Design review of an antibody Fv against an alphaproteobacterial tRNA-binding protein

This site on a tRNA-binding protein from Alphaproteobacteria mixes nonpolar side chains with charged groups and exposed backbone. A binder must cover the nonpolar surface while supplying partners for the polar groups it shields from water. All structures and outcomes here are computed, and none is measured.

Target sequence: MPDFFDIELRVGEIVKAETFAEAKKPAYKLWINFGAALGIKTSSAQITSLYTTQMLIGKLVIAVTNLEPKQVGPFISEVLLLGVDGKNDGDIILIAPDDKADIGNRVH

Starting Fv: VH: EVQLVQSGAEVKKPGESLKISCKGSGYSFTDYLIGWVRQMPGKGLEWMGIINYGFSRARYSPSFQGQVTISADKSISTAYLQWSSLKASDTAMYYCARLDAEIAGLDFWGQGTLVTVSS VL: DIQMTQSPSSLSASVGDRVTITCRASQSINSFLNWYQQKPGKAPKLLIYAASSLQSGVPSRFSGSGSGTDFTLTISSLQPEDFATYYCQQSFSTPKTFGQGTKVEVK

A model of the two together, with the target as the first chain:
């Protein structure tokens, strides 16, 4: 069983979001700031049922930051956002820290 | 046609409160953020903060945190910038602008609200 | 906070001139750099986003280049309506700071 602490989870801030027209399932392309050390990382996220691209700007998120980058069509997804299921099929509710959390901080 | 229409110029005294408005039309107001930008007389542009309607939260530049309140009323497509106690140094032009998430830029701007604070 | 420094602070130019304005960030901002134009008494107008992408309705004589810390706005052949003040802005991290501006004046 992998140790939970082998997975690196960090606070990020979404700074850019686009509709991902090339994706097989409805998704967004996201650019997420993880602070000065990690910088901007990208993610492909299937979160279109509850969020618009505009709603996402400035949102704090929790993401897995130590995965191998994954090619998703023409886009490279470098991190994985954490979410839980919502009320309806396809709803994903993003997991976020409290408002005062610092960008780049690690979950422990 | 996307429009941001701001409330009119204000002449105030130090210590008075003020709330200025920015009404959006021609687009789905709750689908975009509104940012506020200050321009002091003869000076450049200063980013003040933004409001995200989806989460009912404002984010501020450290220089403006605790100095102003950014809020919105989605039912009338209006964002607000508010002071509880004005200072002479608050004399400036204040712009609202719409943030486009796909370009990470302020693509439409209000006409500005001139606030003059003097004894 | 990320400091944005524009150069020059002002310049004089004639219609038809090639004009170049630079913007330097105090740390890397990748390509999260916008350019705005402001005429006296008017609100700013977005010209360039993502360092080099031209906003809809902006004439093709405007172009942007650069990444990391050093960015350039170029006007290939200055027109009478281009006499204005130009601002860069980083959109990399909050607060989304502006440069101090560059005034382009008639010679």
């Amino acid at each position: 069983m992998p140790d939970f602490f082998d997975i690196e989870l960090r606070v990020g801030e979404i700074v850019k979001a686009e509709t991902f027209a090339e994706a097989k399932k409805p998704a967004y392309k996201l650019w997420i700031n993880f602070g000065a050390a990690l910088g901007i990382k990208t993610s492909s996220a299937q979160i279109t049922s509850l969020y618009t691209t505009q709603m996402l700007i400035g949102k704090l998120v929790i993401a897995v930051t130590n995965l191998e980058p994954k090619q998703v069509g023409p886009f490279i997804s470098e991190v994985l956002l954490l979410g839980v299921d919502g009320k309806n099929d396809g709803d994903i509710i993003l997991i976020a820290p409290d408002d005062k959390a610092d960008i780049g901080n690690r979950v422990h | 046609e996307v429009q941001l229409v701001q409330s009119g110029a204000e002449v105030k005294k130090p210590g008075e409160s003020l709330k200025i408005s920015c009404k959006g039309s021609g687009y789905s107001f709750t689908d975009y953020l509104i940012g506020w930008v200050r321009q002091m007389p003869g000076k450049g542009l200063e980013w003040m903060g933004i409001i995200n309607y989806g989460f009912s939260r404002a984010r501020y530049s450290p220089s403006f945190q605790g100095q102003v309140t950014i809020s919105a009323d989605k039912s009338i497509s209006t964002a607000y910038l508010q002071w509880s106690s004005l200072k002479a140094s608050d004399t400036a032009m204040y712009y609202c602008a719409r943030l486009d998430a796909e370009i990470a830029g302020l693509d439409f701007w209000g006409q500005g609200t001139l606030v003059t604070v003097s004894s | 906070d990320i400091q944005m420094t524009q150069s020059p602070s002002s310049l004089s130019a004639s219609v038809g001139d090639r004009v170049t304005i630079t913007c330097r960030a105090s740390q890397s901002i990748n390509s999260f750099l916008n350019w705005y134009q402001q005429k006296p008494g008017k609100a700013p107008k977005l010209l360039i986003y993502a360092a080099s992408s031209l906003q809809s309705g902006v004439p093709s004589r405007f172009s942007g280049s650069g990444s990391g810390t050093d960015f350039t706005l170029t006007i290939s052949s200055l027109q009478p309506e281009d006499f204005a003040t130009y601002y860069c802005q980083q959109s990399f991290s909050t607060p989304k700071t502006f440069g101090q501006g560059t005034k382009v004046e008639v010679k």

HC and LC mark the binder's heavy and light chains, and residues without either label belong to the target. Numbering is sequential along each chain. Initially, the HC loops gather around Q54 to K59, with arginines reaching E13 and D99, while LC F32 covers V15, K16, W31 and I40. Each mutant is compared with the baseline, the best design so far.

Mutant 1. The HC D31E, HC D100N form is predicted to grip the target about as tightly as the baseline. HC 31 goes from grazing Q54 to hydrogen bonding with it through the binder's backbone, while HC 100 only brushes Q54 in either form. The extra bond brings no evident benefit, and neither edit is kept.

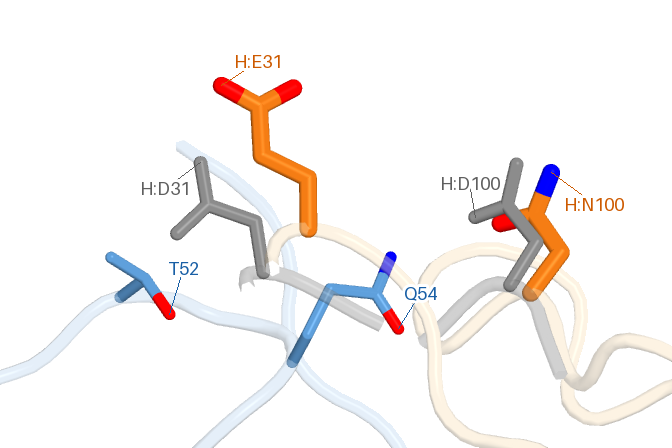
HC D31E and HC D100N near T52 and Q54, with old side chains gray, new ones orange and target residues blue. Dashes in these pictures mark polar contacts in a single prediction; some don't hold up in repeat predictions, and the text doesn't count them.

Mutant 2. Should HC F55K and HC A104F be adopted, the target is expected to be held far more weakly. In the baseline, HC F55 lies against Y51, M55 and K59, and HC A104 just reaches V15. The mutant cannot be placed reliably, so lost aromatic packing and crowding near V15 are only possible explanations. The baseline stands.

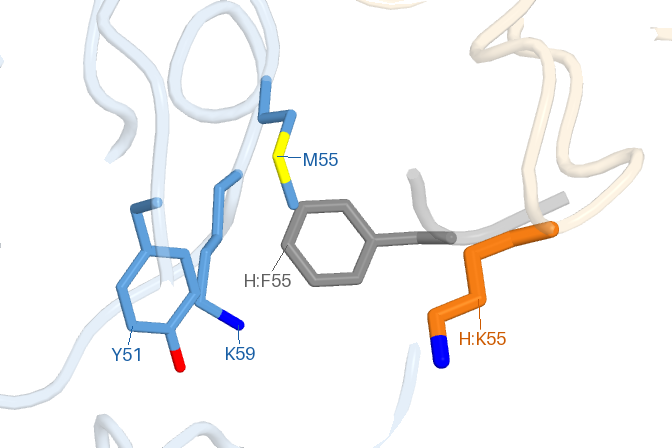
HC F55K, laid onto the earlier design's pose, beside Y51, M55 and K59.

Mutant 3. HC T30A with HC L33N makes predicted binding stronger. HC 30 has no lasting target contact in either form. HC L33 rests against Q54, whereas asparagine only skims Q54 and I57, and HC D100 gains a hydrogen bond to Q54. A polar neighbor may suit that glutamine better, though the edits are not tested separately. Both enter the baseline.

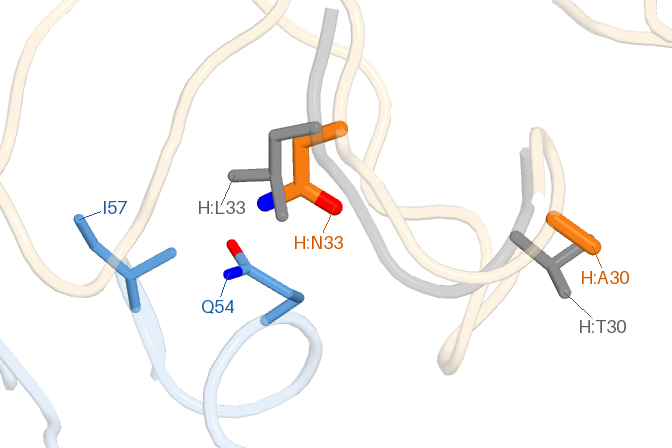
HC L33N and HC T30A, shown with Q54 and I57.

Mutant 4. Taken alone, LC F92Y is expected to bind the target more tightly than the baseline. Both rings contact I40, and both residues bond to target N33 through their backbone. Tyrosine trades packing against target N33 for G39 and adds a hydrogen bond to the I40 backbone. A better fit around I40 is a plausible reason, and the edit is carried forward.

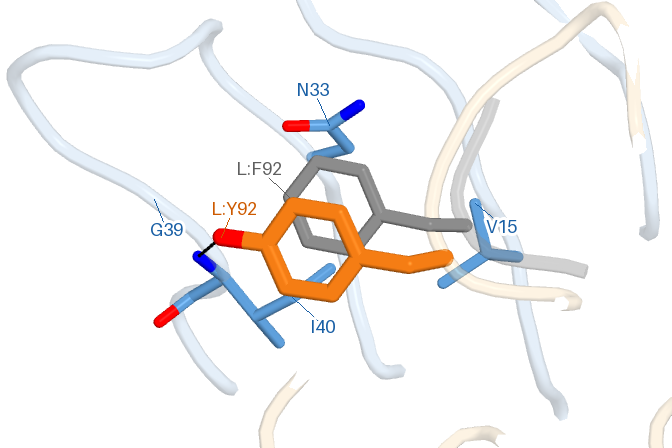
LC F92Y among target residues V15, N33, G39 and I40.

Mutant 5. For HC Y53I with HC G54Y, the predicted effect on binding is favorable. Neither original residue contacts the target consistently, nor does the new isoleucine, but HC Y54 settles against M55. HC D31 also gains contact with M55, and HC R59 with G58. Fuller burial of the methionine may explain the gain, although an indirect role for HC I53 remains possible. Both edits are kept.

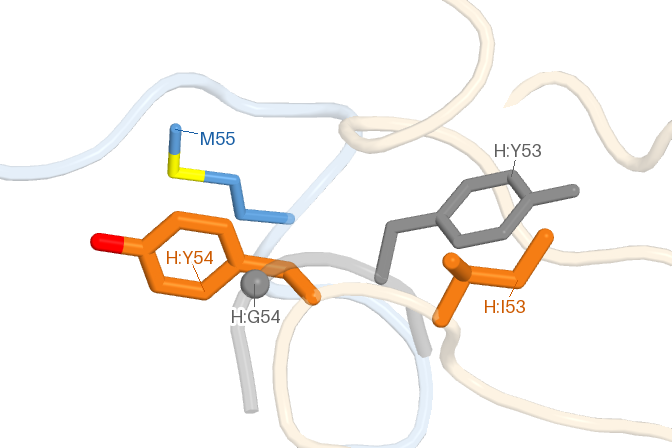
HC G54Y and HC Y53I, shown with M55.

Mutant 6. The HC F55G, LC S91T form grips the target less tightly in the prediction. Glycine gives up the ring's contacts with Y51, M55 and K59, while LC 91 remains at the fringe of V15. New LC bonds to E13 and target N33 apparently cannot offset the missing ring and a lost contact between HC A104 and K16. Both edits are dropped.

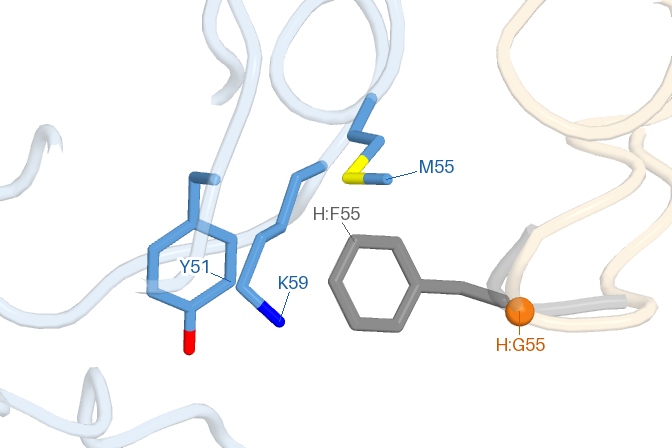
HC F55G beside Y51, M55 and K59.

Mutant 7. Should LC Y92I be adopted, the target is predicted to be held about equally tightly. Isoleucine still lies against I40, but the hydrogen bond to the I40 backbone gives way to one from the binder's backbone to target N33. This suggests that local fit matters more than the tyrosine hydroxyl itself. LC Y92 stays.

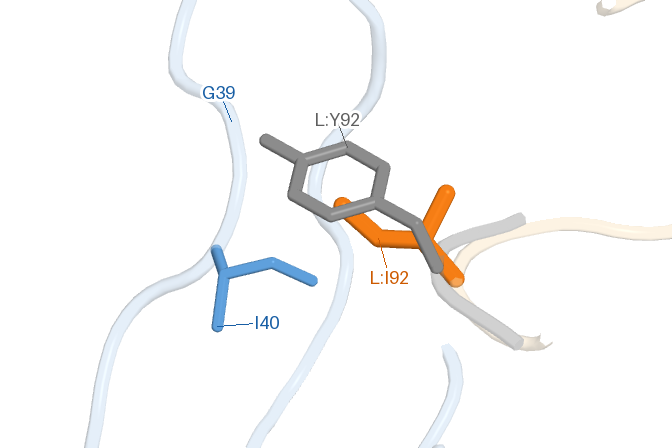
LC Y92I beside G39 and I40.

Mutant 8. HC R57K with HC D100P makes computed binding much weaker. HC R57 forms a salt bridge with E13, bonds to the G58 backbone and touches L60 and D99; lysine engages only D99, with which it pairs. Proline loses HC D100's hydrogen bond to Q54 and may distort the loop, while HC D31 loses its hold on M55. This pair cannot separate the causes, and it is discarded.

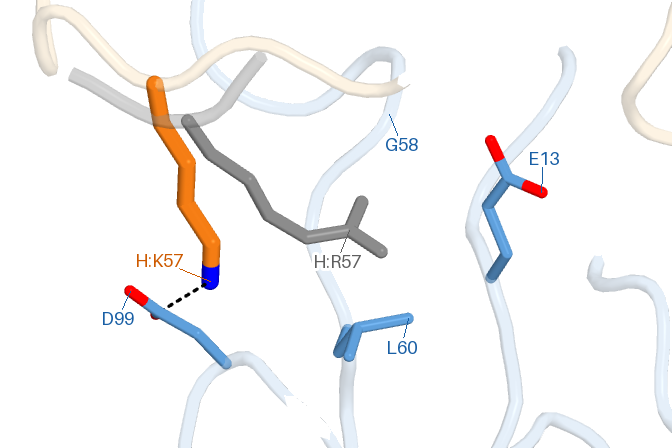
HC R57K with E13, G58, L60 and D99.

Mutant 9. Taken alone, the HC L99S variant is expected to bind far less tightly than the baseline. Leucine sits against I57, whereas the small, polar serine merely brushes Q54. HC E102 also lets go of T53, and HC R59 of G58. The leucine probably both covers nonpolar surface and steadies its loop, and it is retained.

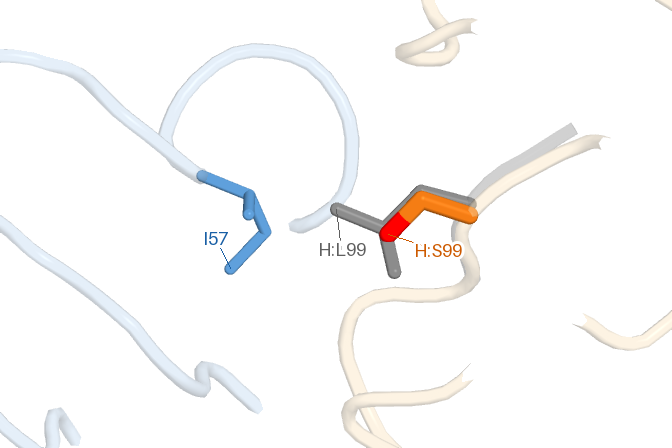
HC L99S beside I57.

Mutant 10. For HC R57K with HC L99A, the predicted effect is unfavorable. Lysine again pairs with D99 in place of E13, and alanine, like serine, leaves I57 and only grazes Q54. Being nonpolar seems insufficient without leucine's reach, although the lysine may share in the loss. Neither edit is kept.

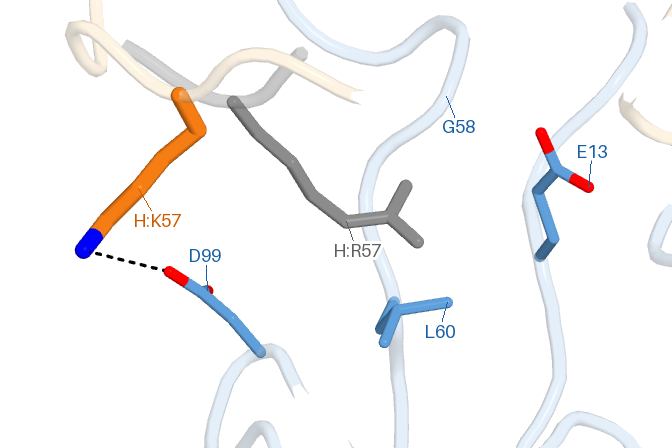
HC R57K among E13, G58, L60 and D99.

Mutant 11. The HC R59Y form is predicted to grip the target less tightly. Tyrosine preserves contact with G58 and bonds to its backbone, but forfeits the salt bridge to E13, while HC R57 loses its own bond to G58. LC T94 and LC K96 pick up E13, apparently without replacing what the arginine provides. The baseline is unchanged.

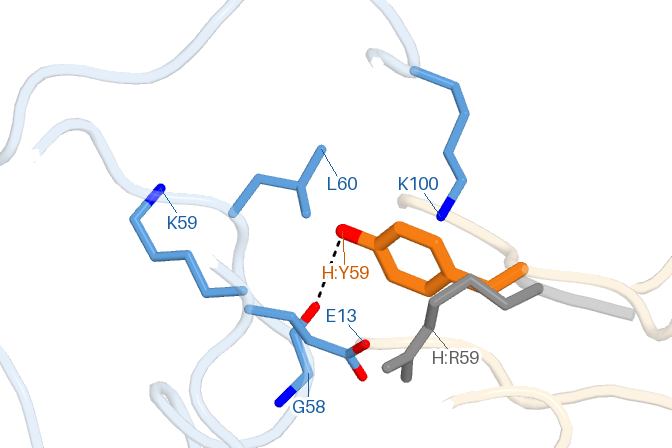
HC R59Y with E13, G58, K59, L60 and K100.

Mutant 12. With HC A104P and LC F32Y adopted, the modelled hold on the target is weaker. Proline keeps alanine's contact with K16, but the LC ring, formerly spanning V15, K16, W31 and I40, now meets only K16. Its hydroxyl may suit this largely nonpolar patch poorly, or the proline may shift the fit; HC D31 and HC F55 also lose packing against M55. Both edits are dropped.

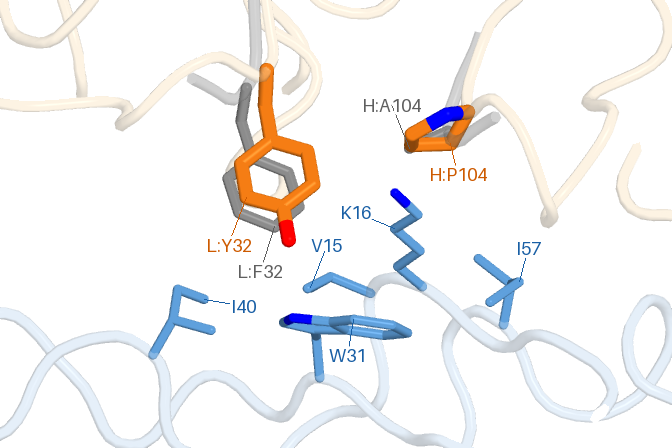
LC F32Y and HC A104P with V15, K16, W31, I40 and I57.

Mutant 13. HC Y32N leaves predicted binding about the same. Asparagine rests against Q54 as tyrosine does, suggesting that this contact needs no ring. HC N33 gains a bond to the Q54 backbone, while HC F55 loses M55 and LC F32 loses V15. HC Y32 stays.

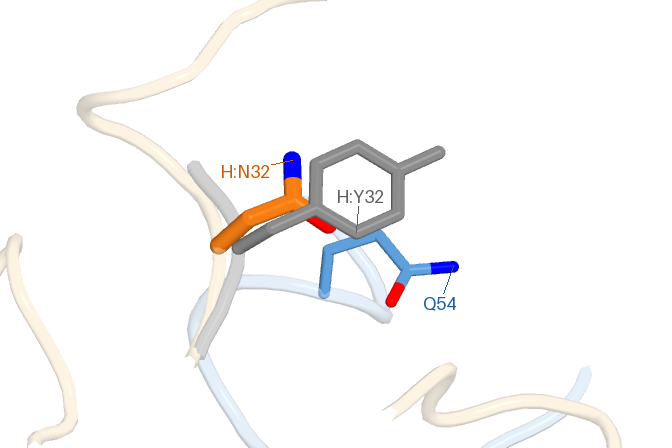
HC Y32N beside Q54.

Mutant 14. Taken together, HC D31L and HC Y54L are expected to give much weaker binding than the baseline. HC L54 still contacts M55, but HC L31 scarcely reaches it, losing both packing and a backbone-to-backbone hydrogen bond. HC N52 also loses its bond to the I57 backbone. The loops may be seated less well, through either edit or both, and neither is kept.

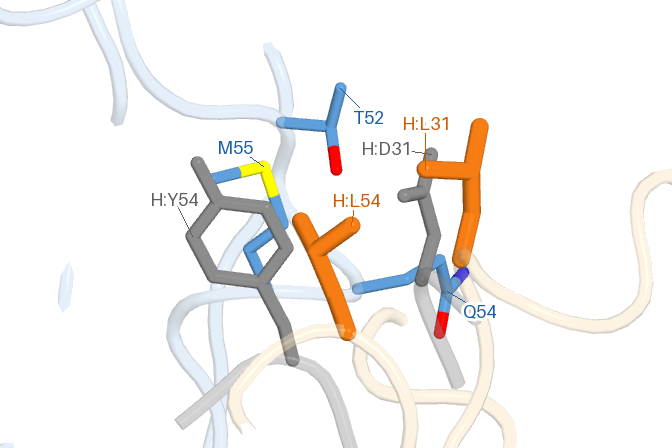
HC D31L and HC Y54L near T52, Q54 and M55.

Mutant 15. For HC D31Y with HC N52V, the computed effect is strongly unfavorable. Tyrosine preserves HC D31's contacts with M55. Valine touches G58 but has no amide to replace HC N52's hydrogen bonds to the M55 and I57 backbone, and HC F55 slips off M55. The missing bonds are the likelier cause, though valine is not tested alone. The baseline stands.

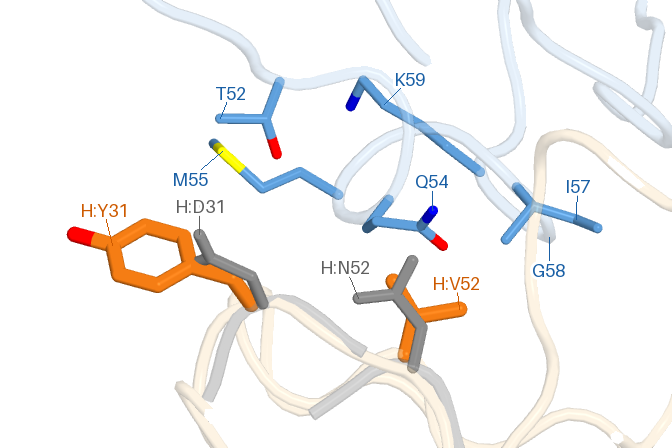
HC N52V and HC D31Y with T52, Q54, M55, I57, G58 and K59.

Mutant 16. The HC Y32R, HC R59K form is predicted to grip less tightly. HC R32 keeps contact with Q54 and adds a hydrogen bond, while HC K59 retains the E13 salt bridge but leaves G58. HC F55 loses M55, and HC E102 loses T53. Charge alone may be insufficient at HC 59, but either edit could be responsible. Both are discarded.

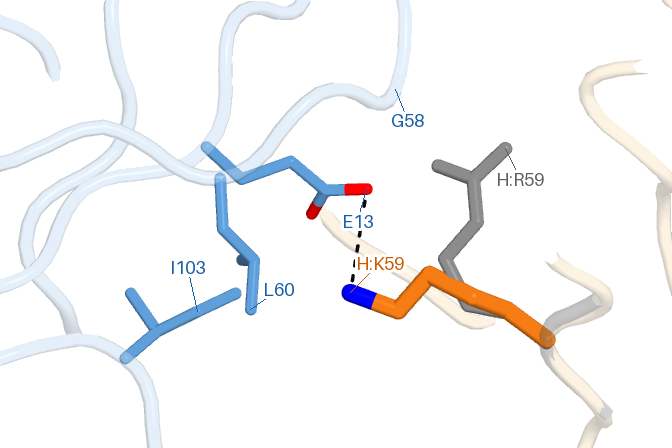
HC R59K with E13, G58, L60 and target I103.

Mutant 17. Should HC Y54F and HC R57K be adopted, the target is expected to be held about equally tightly. Phenylalanine covers M55 as tyrosine does, so the hydroxyl looks dispensable. Lysine again trades E13 for D99, perhaps offset by new hydrogen bonds from HC N33, LC Y92 and LC T94. Its tolerance here points toward HC D100P and HC L99A as the main liabilities in mutants 8 and 10. The baseline is unchanged.

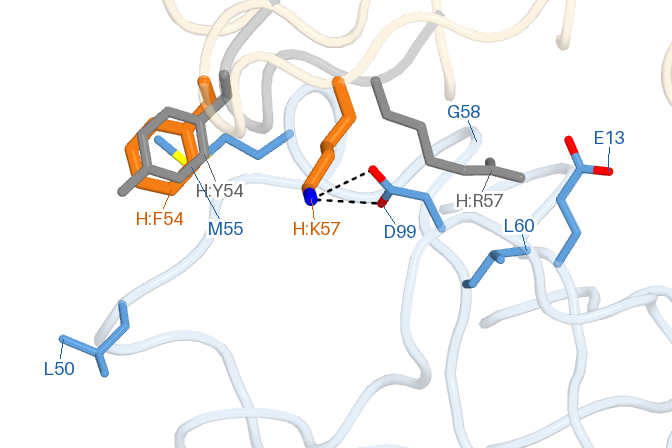
HC R57K and HC Y54F with E13, L50, M55, G58, L60 and D99.

The best design overall is mutant 5, carrying HC T30A, HC L33N, HC Y53I, HC G54Y and LC F92Y. Its predicted binding is far stronger than that of the starting Fv, and its interface is modelled with confidence.

Final Fv: VH: EVQLVQSGAEVKKPGESLKISCKGSGYSFADYNIGWVRQMPGKGLEWMGIINIYFSRARYSPSFQGQVTISADKSISTAYLQWSSLKASDTAMYYCARLDAEIAGLDFWGQGTLVTVSS VL: DIQMTQSPSSLSASVGDRVTITCRASQSINSFLNWYQQKPGKAPKLLIYAASSLQSGVPSRFSGSGSGTDFTLTISSLQPEDFATYYCQQSYSTPKTFGQGTKVEVK

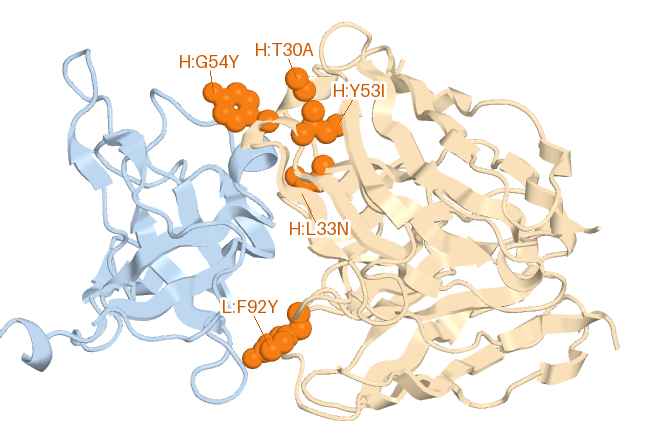
The whole final complex, with the target pale blue, the binder pale orange and side chains that differ from the start as orange spheres.

The predictions favor nonpolar cover in several places: leucine at HC 99 against I57, phenylalanine at HC 55 across Y51, M55 and K59, and a ring at HC 54 beside M55. On the other side, they favor phenylalanine at LC 32 over V15, K16, W31 and I40, and tyrosine or isoleucine at LC 92 against I40.

They also favor polar partners for the stretch from Q54 to G58. HC N33 and HC N52 bond to the target's backbone, HC D100 bonds to Q54, and the HC D31 backbone meets that of M55. Arginine is preferred at HC 59, where it reaches both E13 and G58. There is more latitude at HC 57, where lysine can pair with D99, and at HC 32, which accepts asparagine.

The clearest things to avoid, each tested singly, are serine at HC 99 and tyrosine at HC 59. Paired edits argue less directly against removing the HC 55 ring or HC 52 amide, placing proline at HC 100, combining leucines at HC 31 and HC 54, or combining LC F32Y with HC A104P. Overall, the predictions favor preserving this packing and backbone bonding, since new polar contacts elsewhere often fail to make up for their loss.